Scientist: A tyrosine, with its broad aromatic ring, sits on a helix at this site in a GH26 domain-containing protein from Actinomycetes. Facing it is a 91-residue minibinder.

The target sequence is MKSRRTALLIAFGMVVASGITAEADAAVWVGASTGANAAGWSGAQSDIGGGKLTYRRSFDPTLRSSDKANWRAAGSRHWYSAKPINNDIRGYIDGKYDAELRALAKDLPAGTIFTVYHEPEDNMSGATFNKVMRKTVAVVKAANPGVQVWYAAMAYQWKTNSKGNVGTSAGWIDAARAADGVSLDIYASPGNAVKIQDDKGFKRWWDLIKVPSGKPWGISERGISASHGEEKRIAILKDDWAFARERGAHHFLYWQNNNDGQWMLTTDSERAAFRAIAAQGRQR

The starting binder is MSLEDLSPAEQVRRALEALRRRFPQITDEKAQRYVDAADEIDPGEILSHVFRRLHRKGHLSQDDYDRFLRRVAGGGGSSDAVVAVAASLFD

How should I read the results?

Colleague: Every structure and every effect on binding here is computed, not measured. Each candidate is compared with the baseline, the best design so far. Mutations are always in the binder, and residues numbered above 100 belong to the target.

Scientist: Take isoleucine 41 to leucine with isoleucine 46 to valine. The binder's Ile41, in a loop, rests against the target's Tyr156, Lys159 and Thr160, while Ile46 in helix 3 only grazes Tyr156. What happens?

Colleague: The candidate ranks lower. Both new side chains keep the same partners, but the binder's His49 leaves Met154, and Arg52 loses its salt bridges to Glu119 and Glu221. Altered shapes may reseat helix 3, though neither mutation can be singled out.

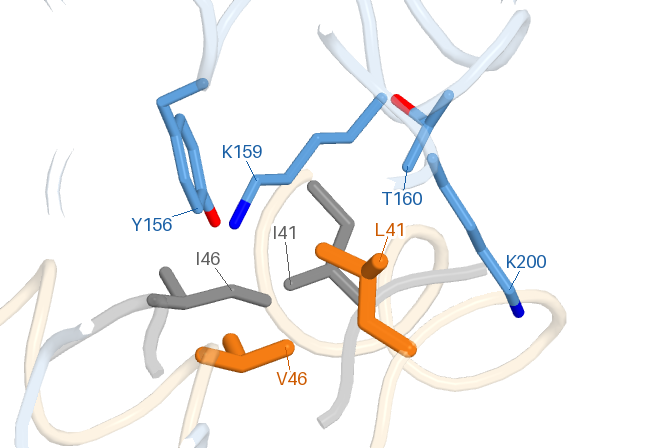
Isoleucine 41 to leucine and isoleucine 46 to valine near Tyr156, Lys159 and Thr160, with old side chains gray, new ones orange and target residues blue. Each close-up shows one of several predicted models, with close polar atoms joined by dashes; the text counts only contacts that most of the models share.

Scientist: And glutamate 45 to asparagine? Glu45, in helix 3, forms a salt bridge with the target's Lys159 and a hydrogen bond with Asn192.

Colleague: Predicted affinity falls sharply. Asn45 still touches Asn192, but both bonds are gone. A neutral amide cannot balance the lysine's charge, which suggests this position wants an acid.

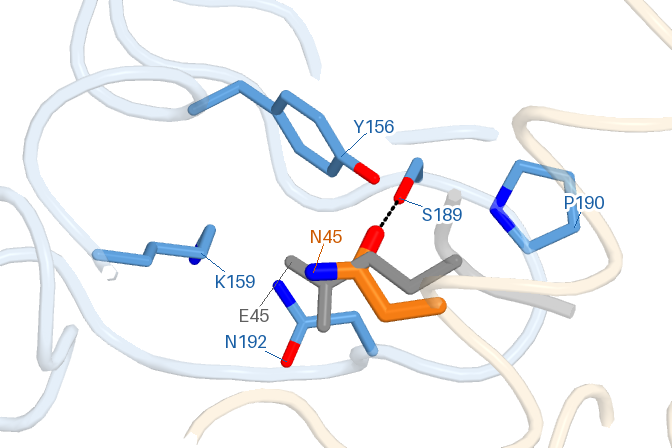
Glutamate 45 to asparagine, with the target's Lys159 and Asn192.

Scientist: What about glutamate 40 to glutamine with histidine 49 to leucine? Glu40, in helix 2, leans on Thr160, and His49, in helix 3, lies against Met154 and Tyr156.

Colleague: That pair is predicted to bind much worse. Gln40 keeps Thr160 and adds a backbone hydrogen bond with Lys200, while Leu49 retains only Tyr156. The whole binder shifts. Losing either the charge or the histidine ring could be responsible.

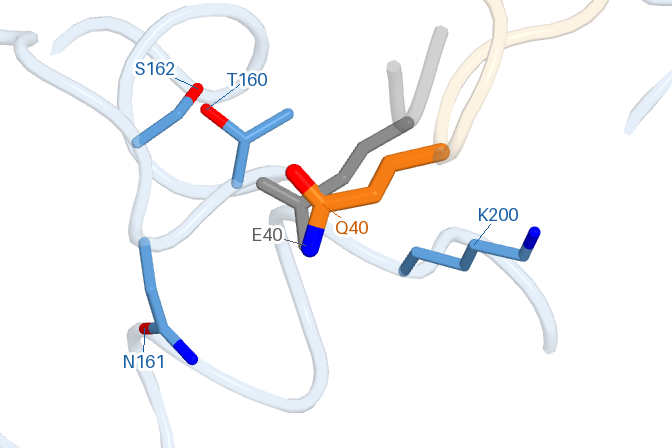
Glutamate 40 to glutamine, beside the target's Thr160 and Lys200.

Scientist: Suppose we change isoleucine 41 to phenylalanine, where it meets Tyr156, Lys159 and Thr160.

Colleague: The predicted effect is strongly negative. The binder has no reliable placement, so there are no new contacts to read. A rigid ring may be too bulky for the space isoleucine fills.

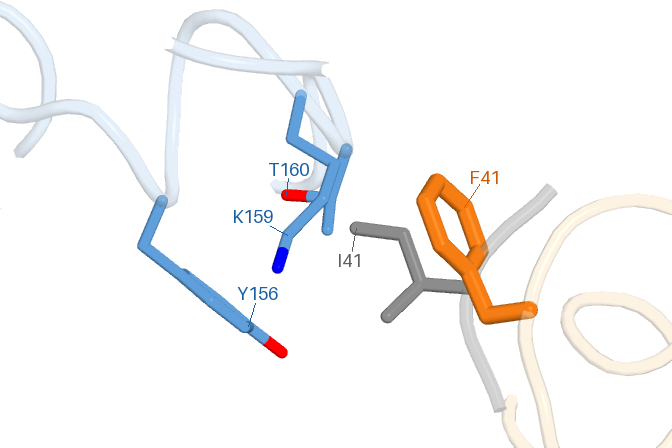
Isoleucine 41 to phenylalanine, with the target's Tyr156, Lys159 and Thr160.

Scientist: How about alanine 37 to serine, glutamate 45 to alanine and histidine 55 to phenylalanine? Ala37, in helix 2, brushes Tyr156 and Thr160. Glu45 bonds to Lys159 and Asn192, and His55, in helix 3, just reaches Asp260.

Colleague: Together they are predicted to weaken binding. Ser37 stays peripheral, Phe55 settles against Asp260, and Ala45 touches Asn192 without either bond. The missing acid is again a plausible cause, though the other mutations blur the comparison.

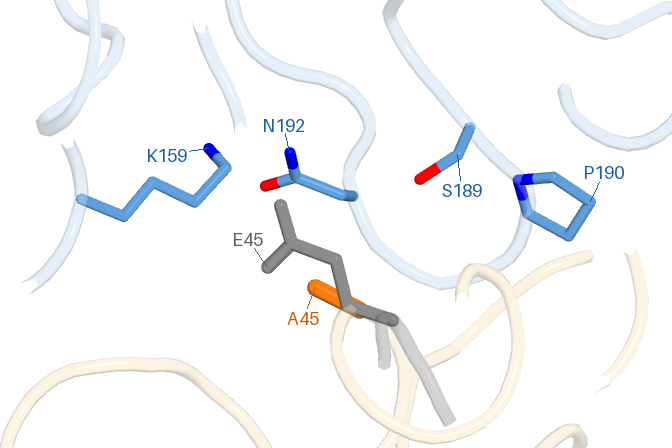
Glutamate 45 to alanine, near the target's Lys159 and Asn192.

Scientist: And arginine 52 to tryptophan? Arg52, in helix 3, makes salt bridges with the target's Glu119 and Glu221 and lies against Tyr187.

Colleague: Predicted affinity rises, and this becomes the baseline. Trp52 gives up those partners and only skims Asp260. Elsewhere in the binder, Glu45 gains contact with Tyr156 and Ala73 with Ser227, while His49 and Arg53 leave Met154. The contacts don't really explain the gain, but the arginine's salt bridges appear dispensable.

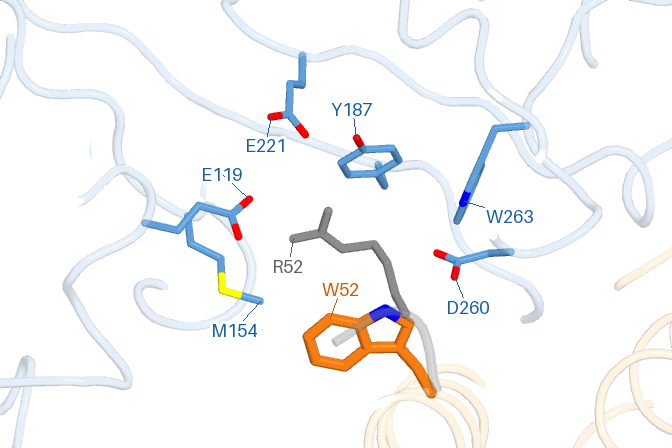
Arginine 52 to tryptophan, among the target's Glu119, Tyr187, Glu221 and Asp260.

Scientist: Consider glycine 76 to tyrosine with glycine 77 to leucine, both in a loop. Gly76 lightly touches Ser227, His228 and Lys232, and Gly77 makes backbone-to-backbone hydrogen bonds with Gly191 and Ser227.

Colleague: This candidate ranks far lower, and its position on the target is uncertain. Glycine permits tight turns and close backbone approach, so large side chains may crowd or distort the loop. Either mutation could do that.

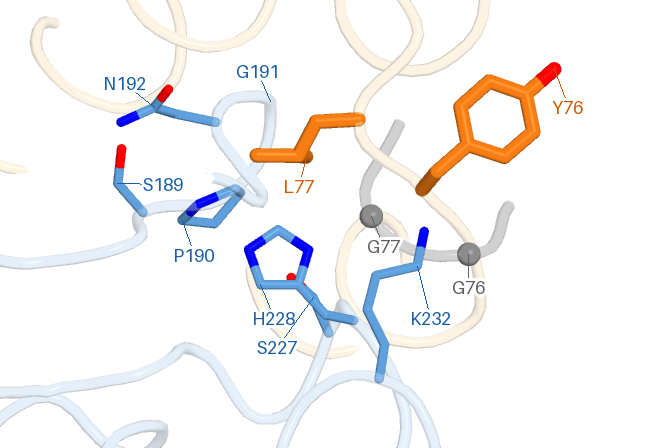
Glycine 76 to tyrosine and glycine 77 to leucine, overlaid on the baseline pose near the target's Gly191, Ser227 and His228.

Scientist: What of isoleucine 41 to threonine, glycine 44 to leucine and arginine 53 to lysine? Ile41 has its Tyr156, Lys159 and Thr160 contacts. In helix 3, Gly44 grazes Pro190 and Gly191, and Arg53 pairs with Asp122.

Colleague: Predicted affinity drops steeply. Thr41 keeps only Thr160, and Lys53 finds no lasting partner. Leu44 presses against Pro190 and Gly191, while the binder's Gly77 loses its bond to Gly191 and Val82 leaves Pro190. Leucine may wedge that target loop away, and threonine may cover too little surface, but the effects are entangled.

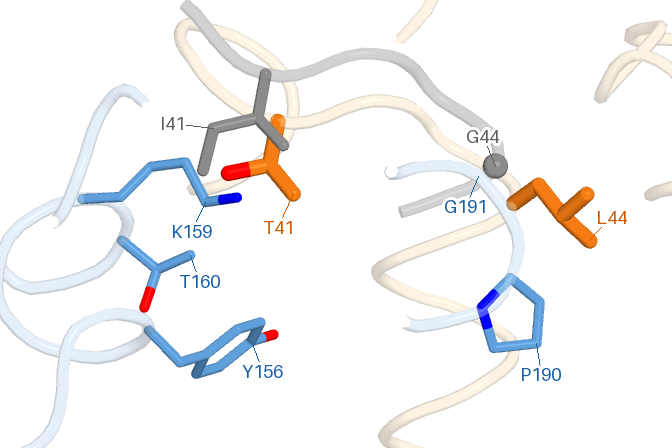
Isoleucine 41 to threonine and glycine 44 to leucine, with the target's Tyr156, Thr160, Pro190 and Gly191.

Scientist: Take aspartate 42 to serine, glutamine 62 to histidine and alanine 73 to asparagine. Asp42, in a loop, brushes Gly191. In helix 4, Gln62 just reaches Asn259 and Ala73 sits against Ser227.

Colleague: The combination is predicted to bind far worse. Ser42 and Asn73 keep the same neighbours, and His62 has no consistent target contact. Such small contact changes leave the drop unexplained.

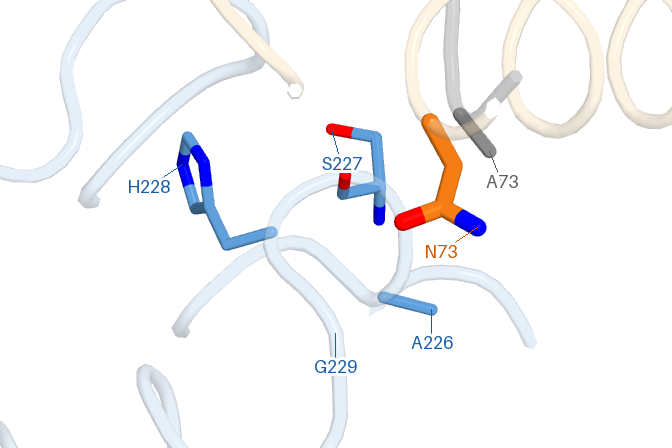
Alanine 73 to asparagine, beside the target's Ser227 and His228.

Scientist: And glutamate 40 to lysine? In this baseline, Glu40 touches Thr160 and has a backbone hydrogen bond with Lys200.

Colleague: Here the predicted effect is negative. Lys40 keeps the hydrogen bond but loses Thr160, and the binder's Glu45 no longer nestles against Lys159. A positive charge probably sits poorly near the target's lysines.

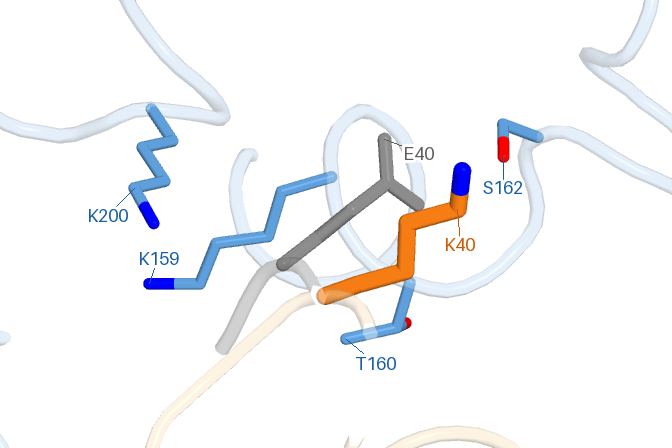
Glutamate 40 to lysine, near the target's Lys159, Thr160 and Lys200.

Scientist: What about glutamate 45 to aspartate with glycine 77 to alanine? Glu45 bonds to Lys159 and Asn192, touches Tyr156, and lies near the similarly charged Asp199. Gly77 has its backbone bonds to Gly191 and Ser227.

Colleague: They are predicted to strengthen binding, and both join Trp52 in the baseline. Asp45 keeps the Lys159 salt bridge, hydrogen-bonds to Ser189 and is no longer close to Asp199. Ala77 keeps the Gly191 bond and trades the other for packing against Ser227 and His228, although Ile41 slips off Tyr156. The shorter acid may avoid repulsion and the methyl group may fill a small gap, but the credit can't be divided.

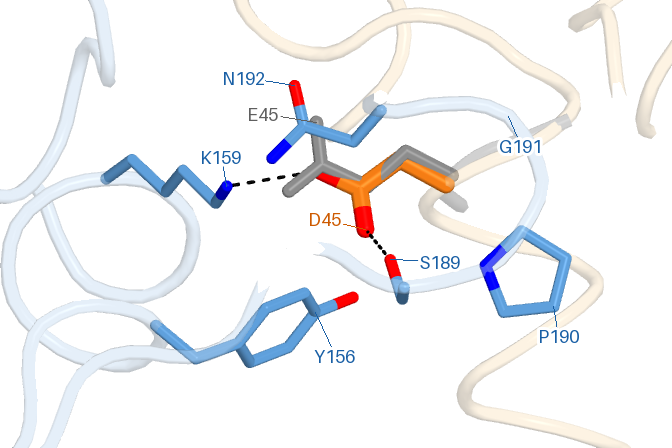
Glutamate 45 to aspartate, with the target's Lys159, Ser189 and Asn192.

Scientist: How does arginine 53 to lysine do alone? Arg53 now makes only faint contact with Asp122.

Colleague: It ranks about the same, so the baseline keeps arginine. Lys53 forms a salt bridge with Asp122 without any clear predicted benefit. Either positive side chain seems acceptable, which suggests this mutation was not the main trouble when combined with Thr41 and Leu44.

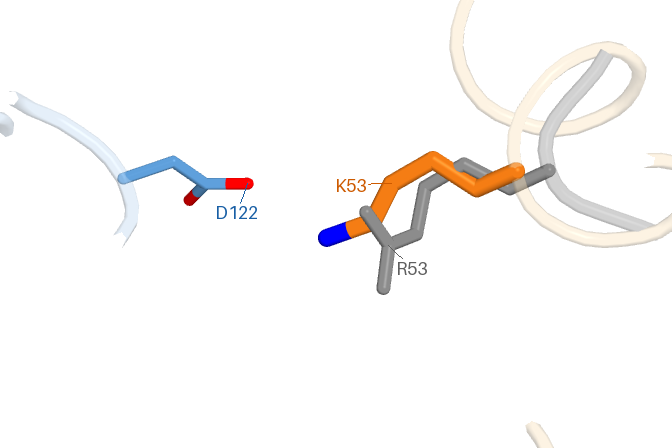
Arginine 53 to lysine, opposite the target's Asp122.

Scientist: And aspartate 45 to threonine with serine 48 to isoleucine? Asp45 engages Lys159, Ser189 and Asn192. Ser48, a turn along helix 3, touches Pro190 and hydrogen-bonds to its backbone.

Colleague: Binding is predicted to weaken greatly, and no dependable arrangement emerges. Threonine lacks the charge, while isoleucine lacks the hydroxyl and adds bulk. Either could unsettle the helix's fit against the target loop.

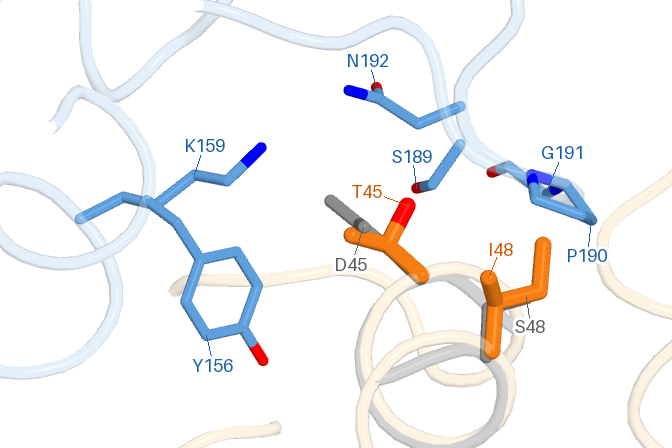
Aspartate 45 to threonine and serine 48 to isoleucine, overlaid on the baseline pose near the target's Lys159, Ser189, Pro190 and Asn192.

Scientist: What about aspartate 42 to valine, leucine 47 to isoleucine and histidine 59 to leucine? Asp42 skims Gly191 and Lys200. Neither Leu47, in helix 3, nor His59, in a loop, regularly touches the target.

Colleague: The candidate ranks higher, and all three are carried forward. Val42 grazes Gly191 and Asn192, while Ile47 and Leu59 stay off the interface. The binder's Ile41 regains Tyr156, and Asp39 loses a salt bridge with Lys163. The benefit may be indirect, through the binder's own shape, but the contacts don't settle it.

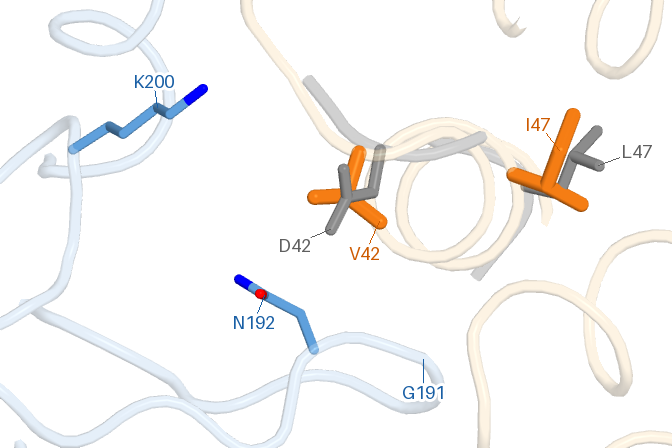
Aspartate 42 to valine and leucine 47 to isoleucine, with the target's Gly191, Asn192 and Lys200.

Scientist: Which design is best overall?

Colleague: That one, carrying Val42, Asp45, Ile47, Trp52, Leu59 and Ala77. It ranks far higher than the start, and its interface is predicted with confidence.

Its sequence is MSLEDLSPAEQVRRALEALRRRFPQITDEKAQRYVDAADEIVPGDIISHVFWRLHRKGLLSQDDYDRFLRRVAGGGASSDAVVAVAASLFD

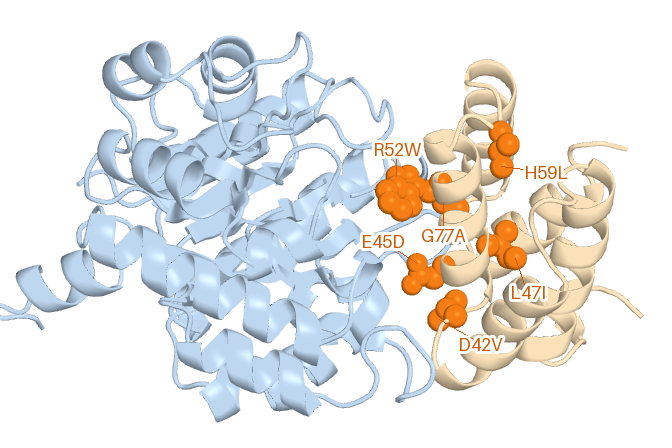
The final complex, with the target pale blue, the binder pale orange and side chains that differ from the start as orange spheres.

Scientist: So what does this target want from a binder?

Colleague: The predictions favor an acid at binder position 45 to pair with Lys159, with aspartate also reaching Ser189 and Asn192. They favor isoleucine at 41 against Tyr156, Lys159 and Thr160, and glutamate at 40, which pairs with Arg204 in the final model. Tryptophan is preferred to arginine at 52, and either arginine or lysine suits 53, opposite Asp122.

Around the target's Pro190, Gly191 and Ser227, they favor small residues such as Gly44, Ser48 and Ala77, although that evidence comes from combined mutations. The binder's His49 against Tyr156, Tyr65 and Leu69 against Gln262, Ala73 against Ser227 and Val82 against Pro190 complete the modelled interface. The changes to avoid are a neutral residue at 45, a positive charge at 40, an aromatic ring at 41, and probably bulk at 44, 48 or the loop holding 76 and 77.